Q: What is the target?

A: A bacterial protein containing a DUF2089 domain. Every structure and binding outcome discussed here comes from computation rather than measurement.

Q: Here is the target sequence: MESGGVPVWFAELGDEDREFVRRVVLASGSLKELAEGYGVSYPTIRVRLDRLIARVKAAEAARGADPLERKVRVLVAEGVIDAGVGRQLLAAHRASLTRGGG

And the starting design, a 94-residue minibinder: SEEEEREIYRRLEAKAAELARRAGGADDEETAREILSEFAAFVKSLIREYGPAQANTILFLARPVKDQDLARRPKSPEAARVLFEDFDEALRRN

Co-folded model of the target and the binder:
Amino acid sequence: MESGGVPVWFAELGDEDREFVRRVVLASGSLKELAEGYGVSYPTIRVRLDRLIARVKAAEAARGADPLERKVRVLVAEGVIDAGVGRQLLAAHRASLTRGGG
Amino acid sequence: SEEEEREIYRRLEAKAAELARRAGGADDEETAREILSEFAAFVKSLIREYGPAQANTILFLARPVKDQDLARRPKSPEAARVLFEDFDEALRRN
């Protein structure tokens, strides 16, 4: 997702899950073909896919918490900087990513 | 059945979580080997419990669990690769 990198949801997948995604693409989404290739039943593929979907959703929900944002939020929570100042810093940070990051 | 396979997955995830908690913050290579070896032993015990007809299912489901819940223990990509090769070899001896 970020400039020059892979999307967060993909970066957080382990190697076995990345391979599974690749195989889904190569099978054109055919879960029956996946089951045959892995030597498991169709319900087993469903169980595996459901868990993968949950992991992707969790990674997407965590997206947007970049290191600077996390640091600013911690400093606000610790009372080191005021919440209003924290909001201004985050707004400036976001603006720099969209306008001048290039 | 699908319900049985979901239960197998739950048991695999619960065991991996238990092993991760026991390791705590330890990230040395010896601890990682021990945890992966214990997970492999648990996988084998599940295969004995459910029988050979479920062996492929159990092995298939165990692989992503070890990646997500146990994989961060080695300090380098090379150490991780060696440990996962050891895990795979331990499972094949089943």

Where does it sit?

A: On a mostly helical site. Binder helix 1 lies along the target's T44, V47, D50 and R51. Helix 3 covers the target's Y38, V40, I45 and R48, and reaches its E16 and R55. This design is our first template, the one to which swaps are applied and against which mutants are judged.

Q: Is the R10A, P64W mutant a weaker or stronger partner?

A: Far weaker, the prediction says. Binder R10 has no stable target contact, while P64 in helix 3 rests against target R48. The mutant has no reliable placement. Tryptophan may be too bulky, but neither swap is isolated.

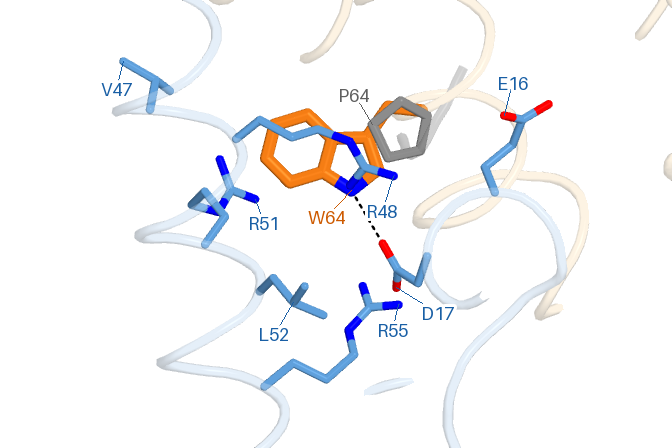
P64W near target E16, R48 and R51, with the old side chain gray, the new one orange and target residues blue. Here and below, any dashes link polar atoms that lie close in one sampled model; the text goes by what most predictions agree on, which may be fewer bonds.

Q: Which direction does affinity move with P64L and Q68V?

A: Sharply downward, as modelled. These helix 3 positions originally touch target R48 and R55, respectively. With both changed, no dependable complex emerges to show why.

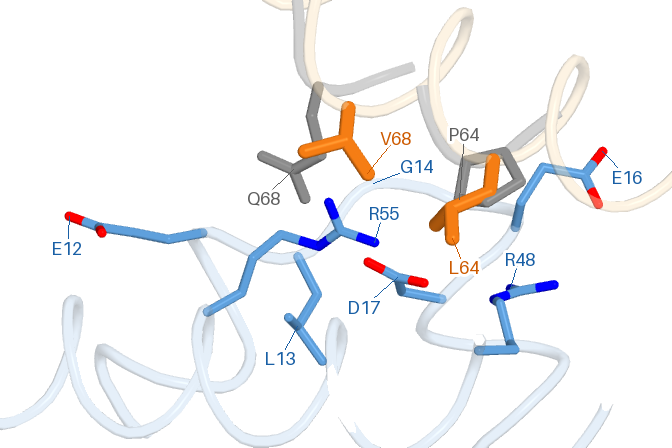
Q68V and P64L, laid onto the template's pose, near target E16, R48 and R55.

Q: What's the binding outcome of E5D with F60M?

A: A large predicted reduction. Binder E5 hydrogen-bonds to target T44, and F60 nestles among target Y38, V40, T44, I45 and R48. The mutant finds no convincing position. Aspartate's shorter reach or the missing aromatic ring could be responsible.

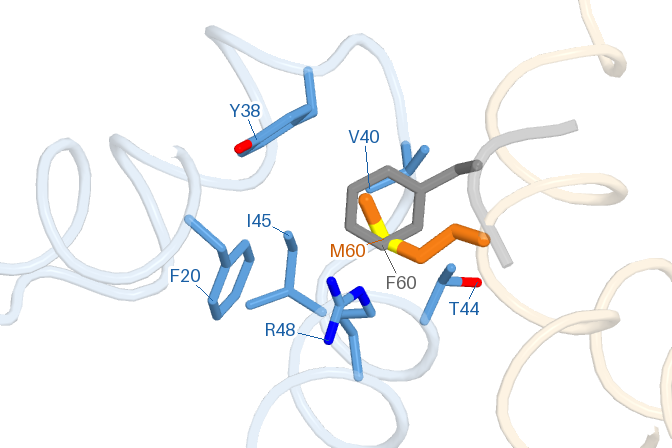
F60M among target F20, Y38, V40 and I45.

Q: Do Y9W and E13R make a weaker or stronger partner?

A: Weaker, by prediction. In helix 1, Y9 touches target V47 and R51, whereas tryptophan keeps only R51. Binder E13's salt bridge to R51 gives way to an arginine hydrogen bond with the backbone of target E78. Reversing the charge beside R51 is a plausible cost.

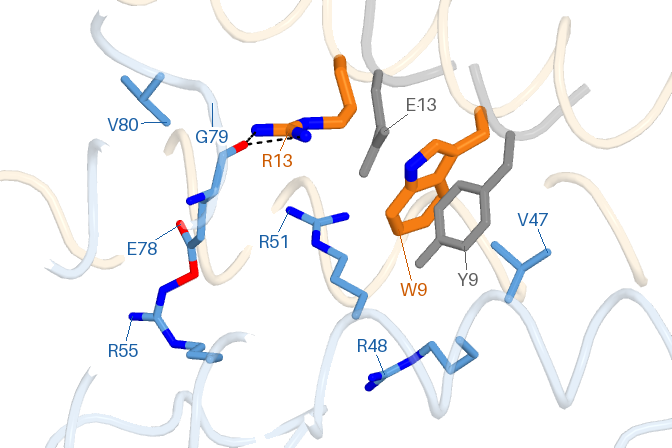
Y9W and E13R near target V47, R51 and E78.

Q: Where does affinity go with E5D and R63P?

A: Steeply downward in the model, with no trustworthy bound arrangement. The template's E5 bonds to target T44, and its R63 forms a salt bridge with target E16. Proline removes that charge and may distort helix 3, though E5D could also contribute.

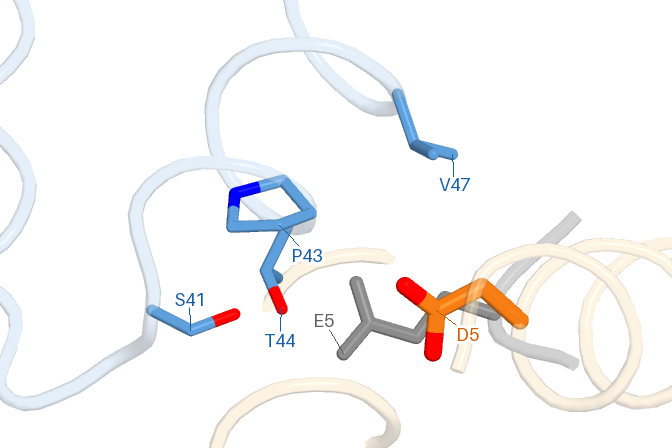
E5D, laid onto the template's pose, near target P43, T44 and V47.

Q: What comes of Q68H?

A: No meaningful shift in predicted binding, so the template stays. Histidine leans on target R55 as glutamine does, suggesting some tolerance here.

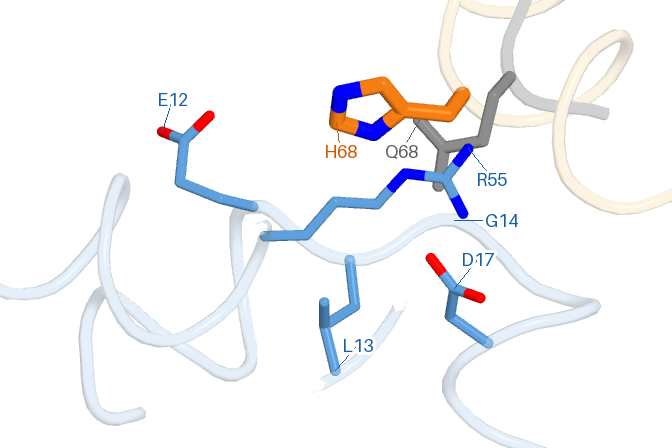
Q68H near target G14, D17 and R55.

Q: Is the Y9W, R63M mutant weaker or stronger?

A: Weaker, as computed. Tryptophan touches target R48 as well as V47 and R51. Methionine stays against target E16 but cannot form arginine's salt bridge. That loss may matter, although both mutants carrying W9 fare worse.

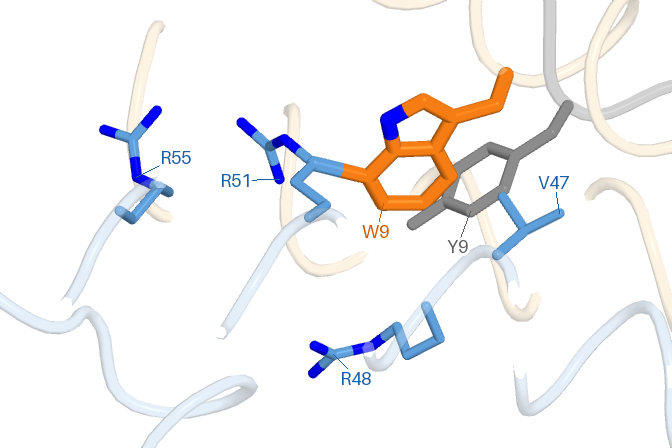
Y9W beside target V47, R48 and R51.

Q: Which way does L61V move affinity?

A: Downward, in the prediction. L61 in helix 3 lies against target T44 and R48, while valine makes no lasting contact. The shorter side chain probably cannot span the gap, and helix 1 also loses some packing on target T44 and V47.

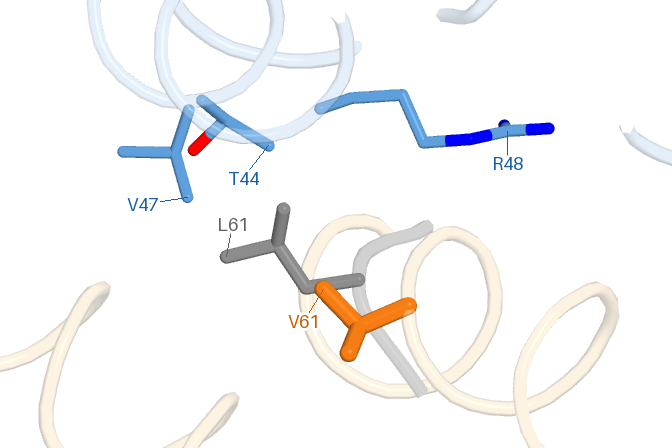
L61V near target T44, V47 and R48.

Q: What's the binding outcome of Y9F?

A: A predicted improvement, and this mutant becomes the template. Phenylalanine keeps target V47 and R51 and adds R48, while binder D69 gains a salt bridge to target R55. Dropping the hydroxyl may help the ring settle against the arginines' hydrocarbon stems in this setting.

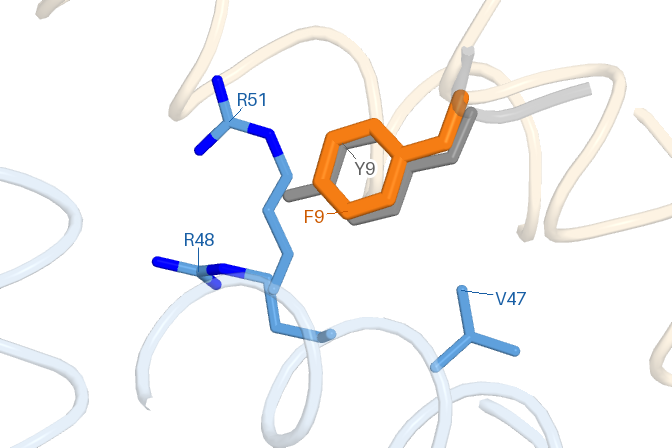
Y9F, with the old binder laid onto the new pose, beside target V47, R48 and R51.

Q: Are R6K and Q68V together weakening or strengthening?

A: Neither, as modelled, and they are not kept. Lysine in helix 1 retains target V47 but loses arginine's salt bridge to target D50. Valine retains target R55 but loses the hydrogen bonds that Q68 now makes to the target backbone at E12 and G14. This tolerance points toward P64L as the trouble in the earlier pair.

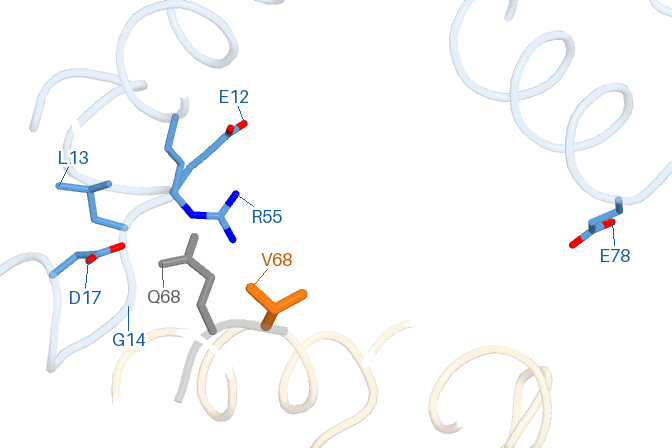
Q68V near target E12, G14 and R55.

Q: Which direction does affinity move with R6H and Q68N?

A: Nowhere much; the prediction stays put, as does the template. Histidine likewise holds target V47 without D50. Asparagine hydrogen-bonds to the target's D17 and G14 backbone and still touches R55. The D50 salt bridge looks dispensable.

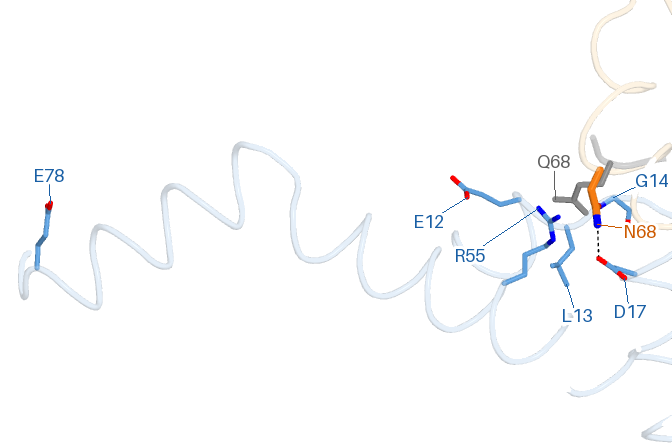
Q68N near target G14, D17 and R55.

Q: What results from E13Y with F60Y?

A: A large reduction in expected binding, and the mutant's placement is uncertain. E13Y removes the charge that pairs with target R51, and F60Y brings a hydroxyl to a largely hydrophobic pocket. Either could be costly.

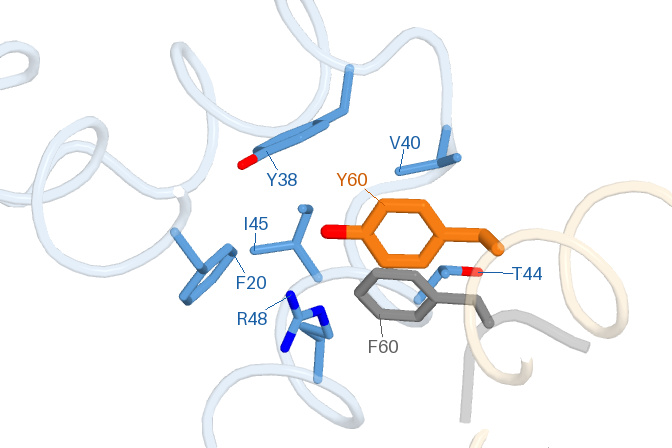
F60Y among target F20, Y38, V40 and I45.

Q: Is the E13H, D69R mutant a weaker or stronger partner?

A: Weaker, the model suggests. Binder E13 forms a salt bridge with target R51, and D69 in helix 3 does so with R51 and R55. Histidine still hydrogen-bonds to R51, while arginine turns to target E78. Those contacts apparently cannot replace acids facing a basic patch.

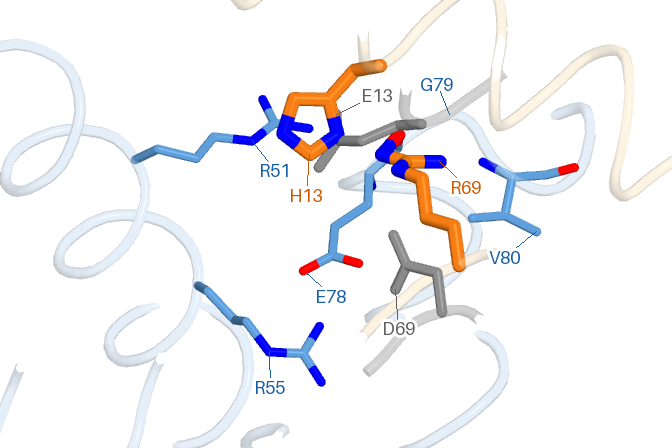
D69R and E13H near target R51, R55 and E78.

Q: Where does affinity go with E2Q and F9Y?

A: Upward, by prediction, giving a new template. Binder E2 sits near the like-charged target D50, whereas glutamine lies against target P43 and R46. Tyrosine keeps the same neighbours as phenylalanine. Since F9Y restores the starting residue, only E2Q separates this mutant from the start and accounts for the gain over it, probably through less repulsion and added packing.

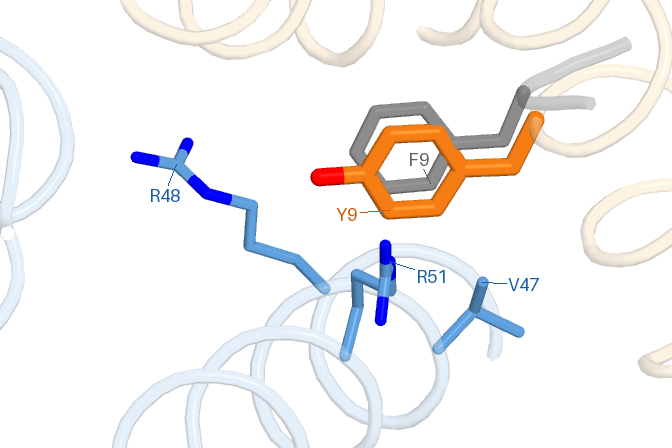
F9Y beside target V47, R48 and R51.

Q: What's the binding outcome of R6L?

A: A computed reduction. Binder R6 now only grazes target V47 and D50. Leucine rests on V47, but binder Y9 loses target R48. With new contacts also appearing elsewhere, the cause is unclear.

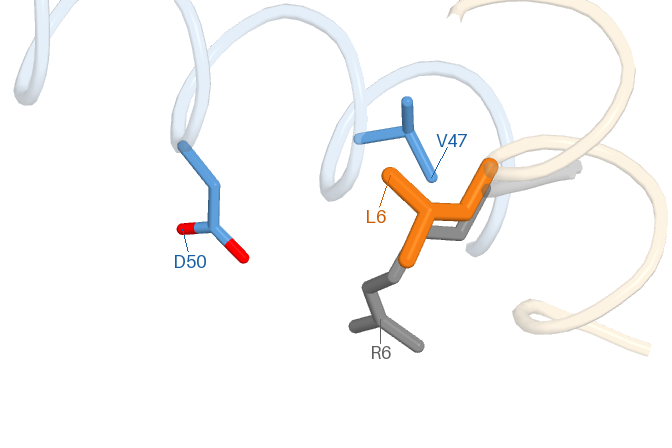
R6L near target V47 and D50.

Q: Do E5L and F60I make a weaker or stronger partner?

A: Much weaker, as predicted. At binder position 5, leucine trades target T44 for P43 while keeping V47. Isoleucine reaches only target Y38 and V40, losing the ring's contacts with F20, T44, I45 and R48. An underfilled pocket is a likely cause, though the swaps are not separated.

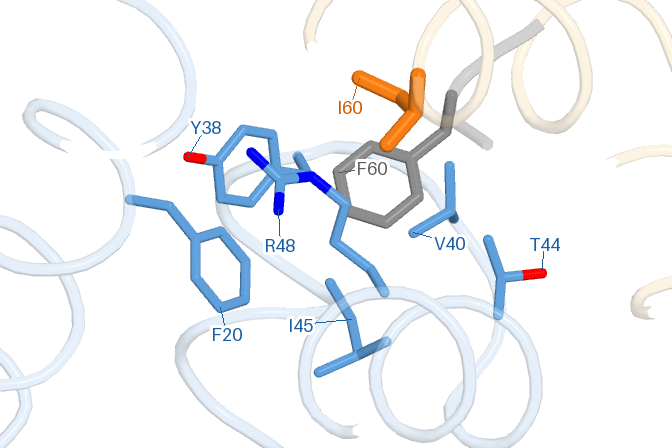
F60I among target F20, Y38, V40 and I45.

Q: Which way does affinity move with T57N and R73K?

A: Upward in the model, and both swaps are kept. In helix 3, asparagine preserves threonine's packing and hydrogen bond with target T44 and adds a bond to the backbone of target S41, although binder N56 loses one to target G39. In a binder loop, R73 sits near the like-charged target R18, while lysine makes no persistent contact. Either the new bond or reduced repulsion could help.

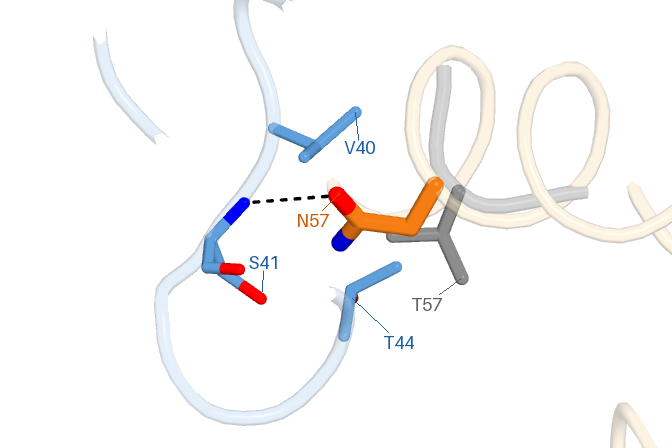
T57N near target V40, S41 and T44.

Q: Which design is best overall?

A: That one, carrying E2Q, T57N and R73K. It is predicted to bind far better than the start, with a confidently modelled interface. Its sequence is: SQEEEREIYRRLEAKAAELARRAGGADDEETAREILSEFAAFVKSLIREYGPAQANNILFLARPVKDQDLARKPKSPEAARVLFEDFDEALRRN

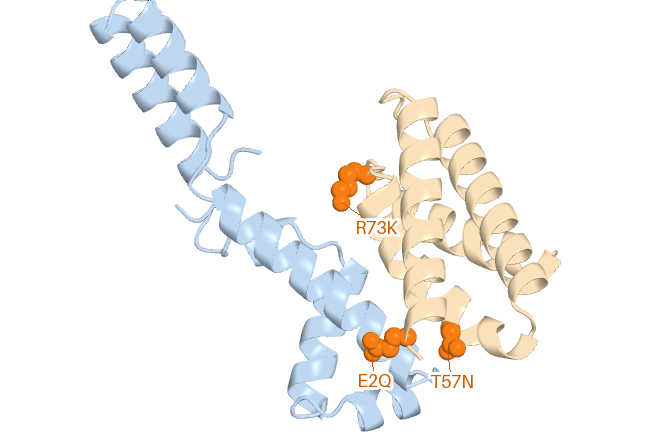
The final complex, with the target pale blue, the binder pale orange and the E2Q, T57N and R73K side chains as orange spheres.

Q: So what does this target want from a binder?

A: The predictions favor a hydrophobic centre: binder F60 in the pocket around target F20, Y38, V40 and I45, L61 reaching target T44 and R48, and tyrosine or phenylalanine at position 9 across target V47, R48 and R51. Around it, they favor complementary polar groups: an acid at binder position 13 for target R51 and R55, arginine at 63 for target E16, neutral glutamine at 2, and asparagine at 57 for target S41 and T44. Binder E5 and P64 add packing, and D67 hydrogen-bonds to the target backbone. Position 68 is fairly forgiving, and position 6 seems to accept lysine or histidine.

They disfavor shortening binder L61 to valine, leucine at 6, and like charges facing each other. On the less direct evidence of paired swaps, they also argue against tryptophan at 9 and against replacing binder E5, E13, F60, R63 or P64.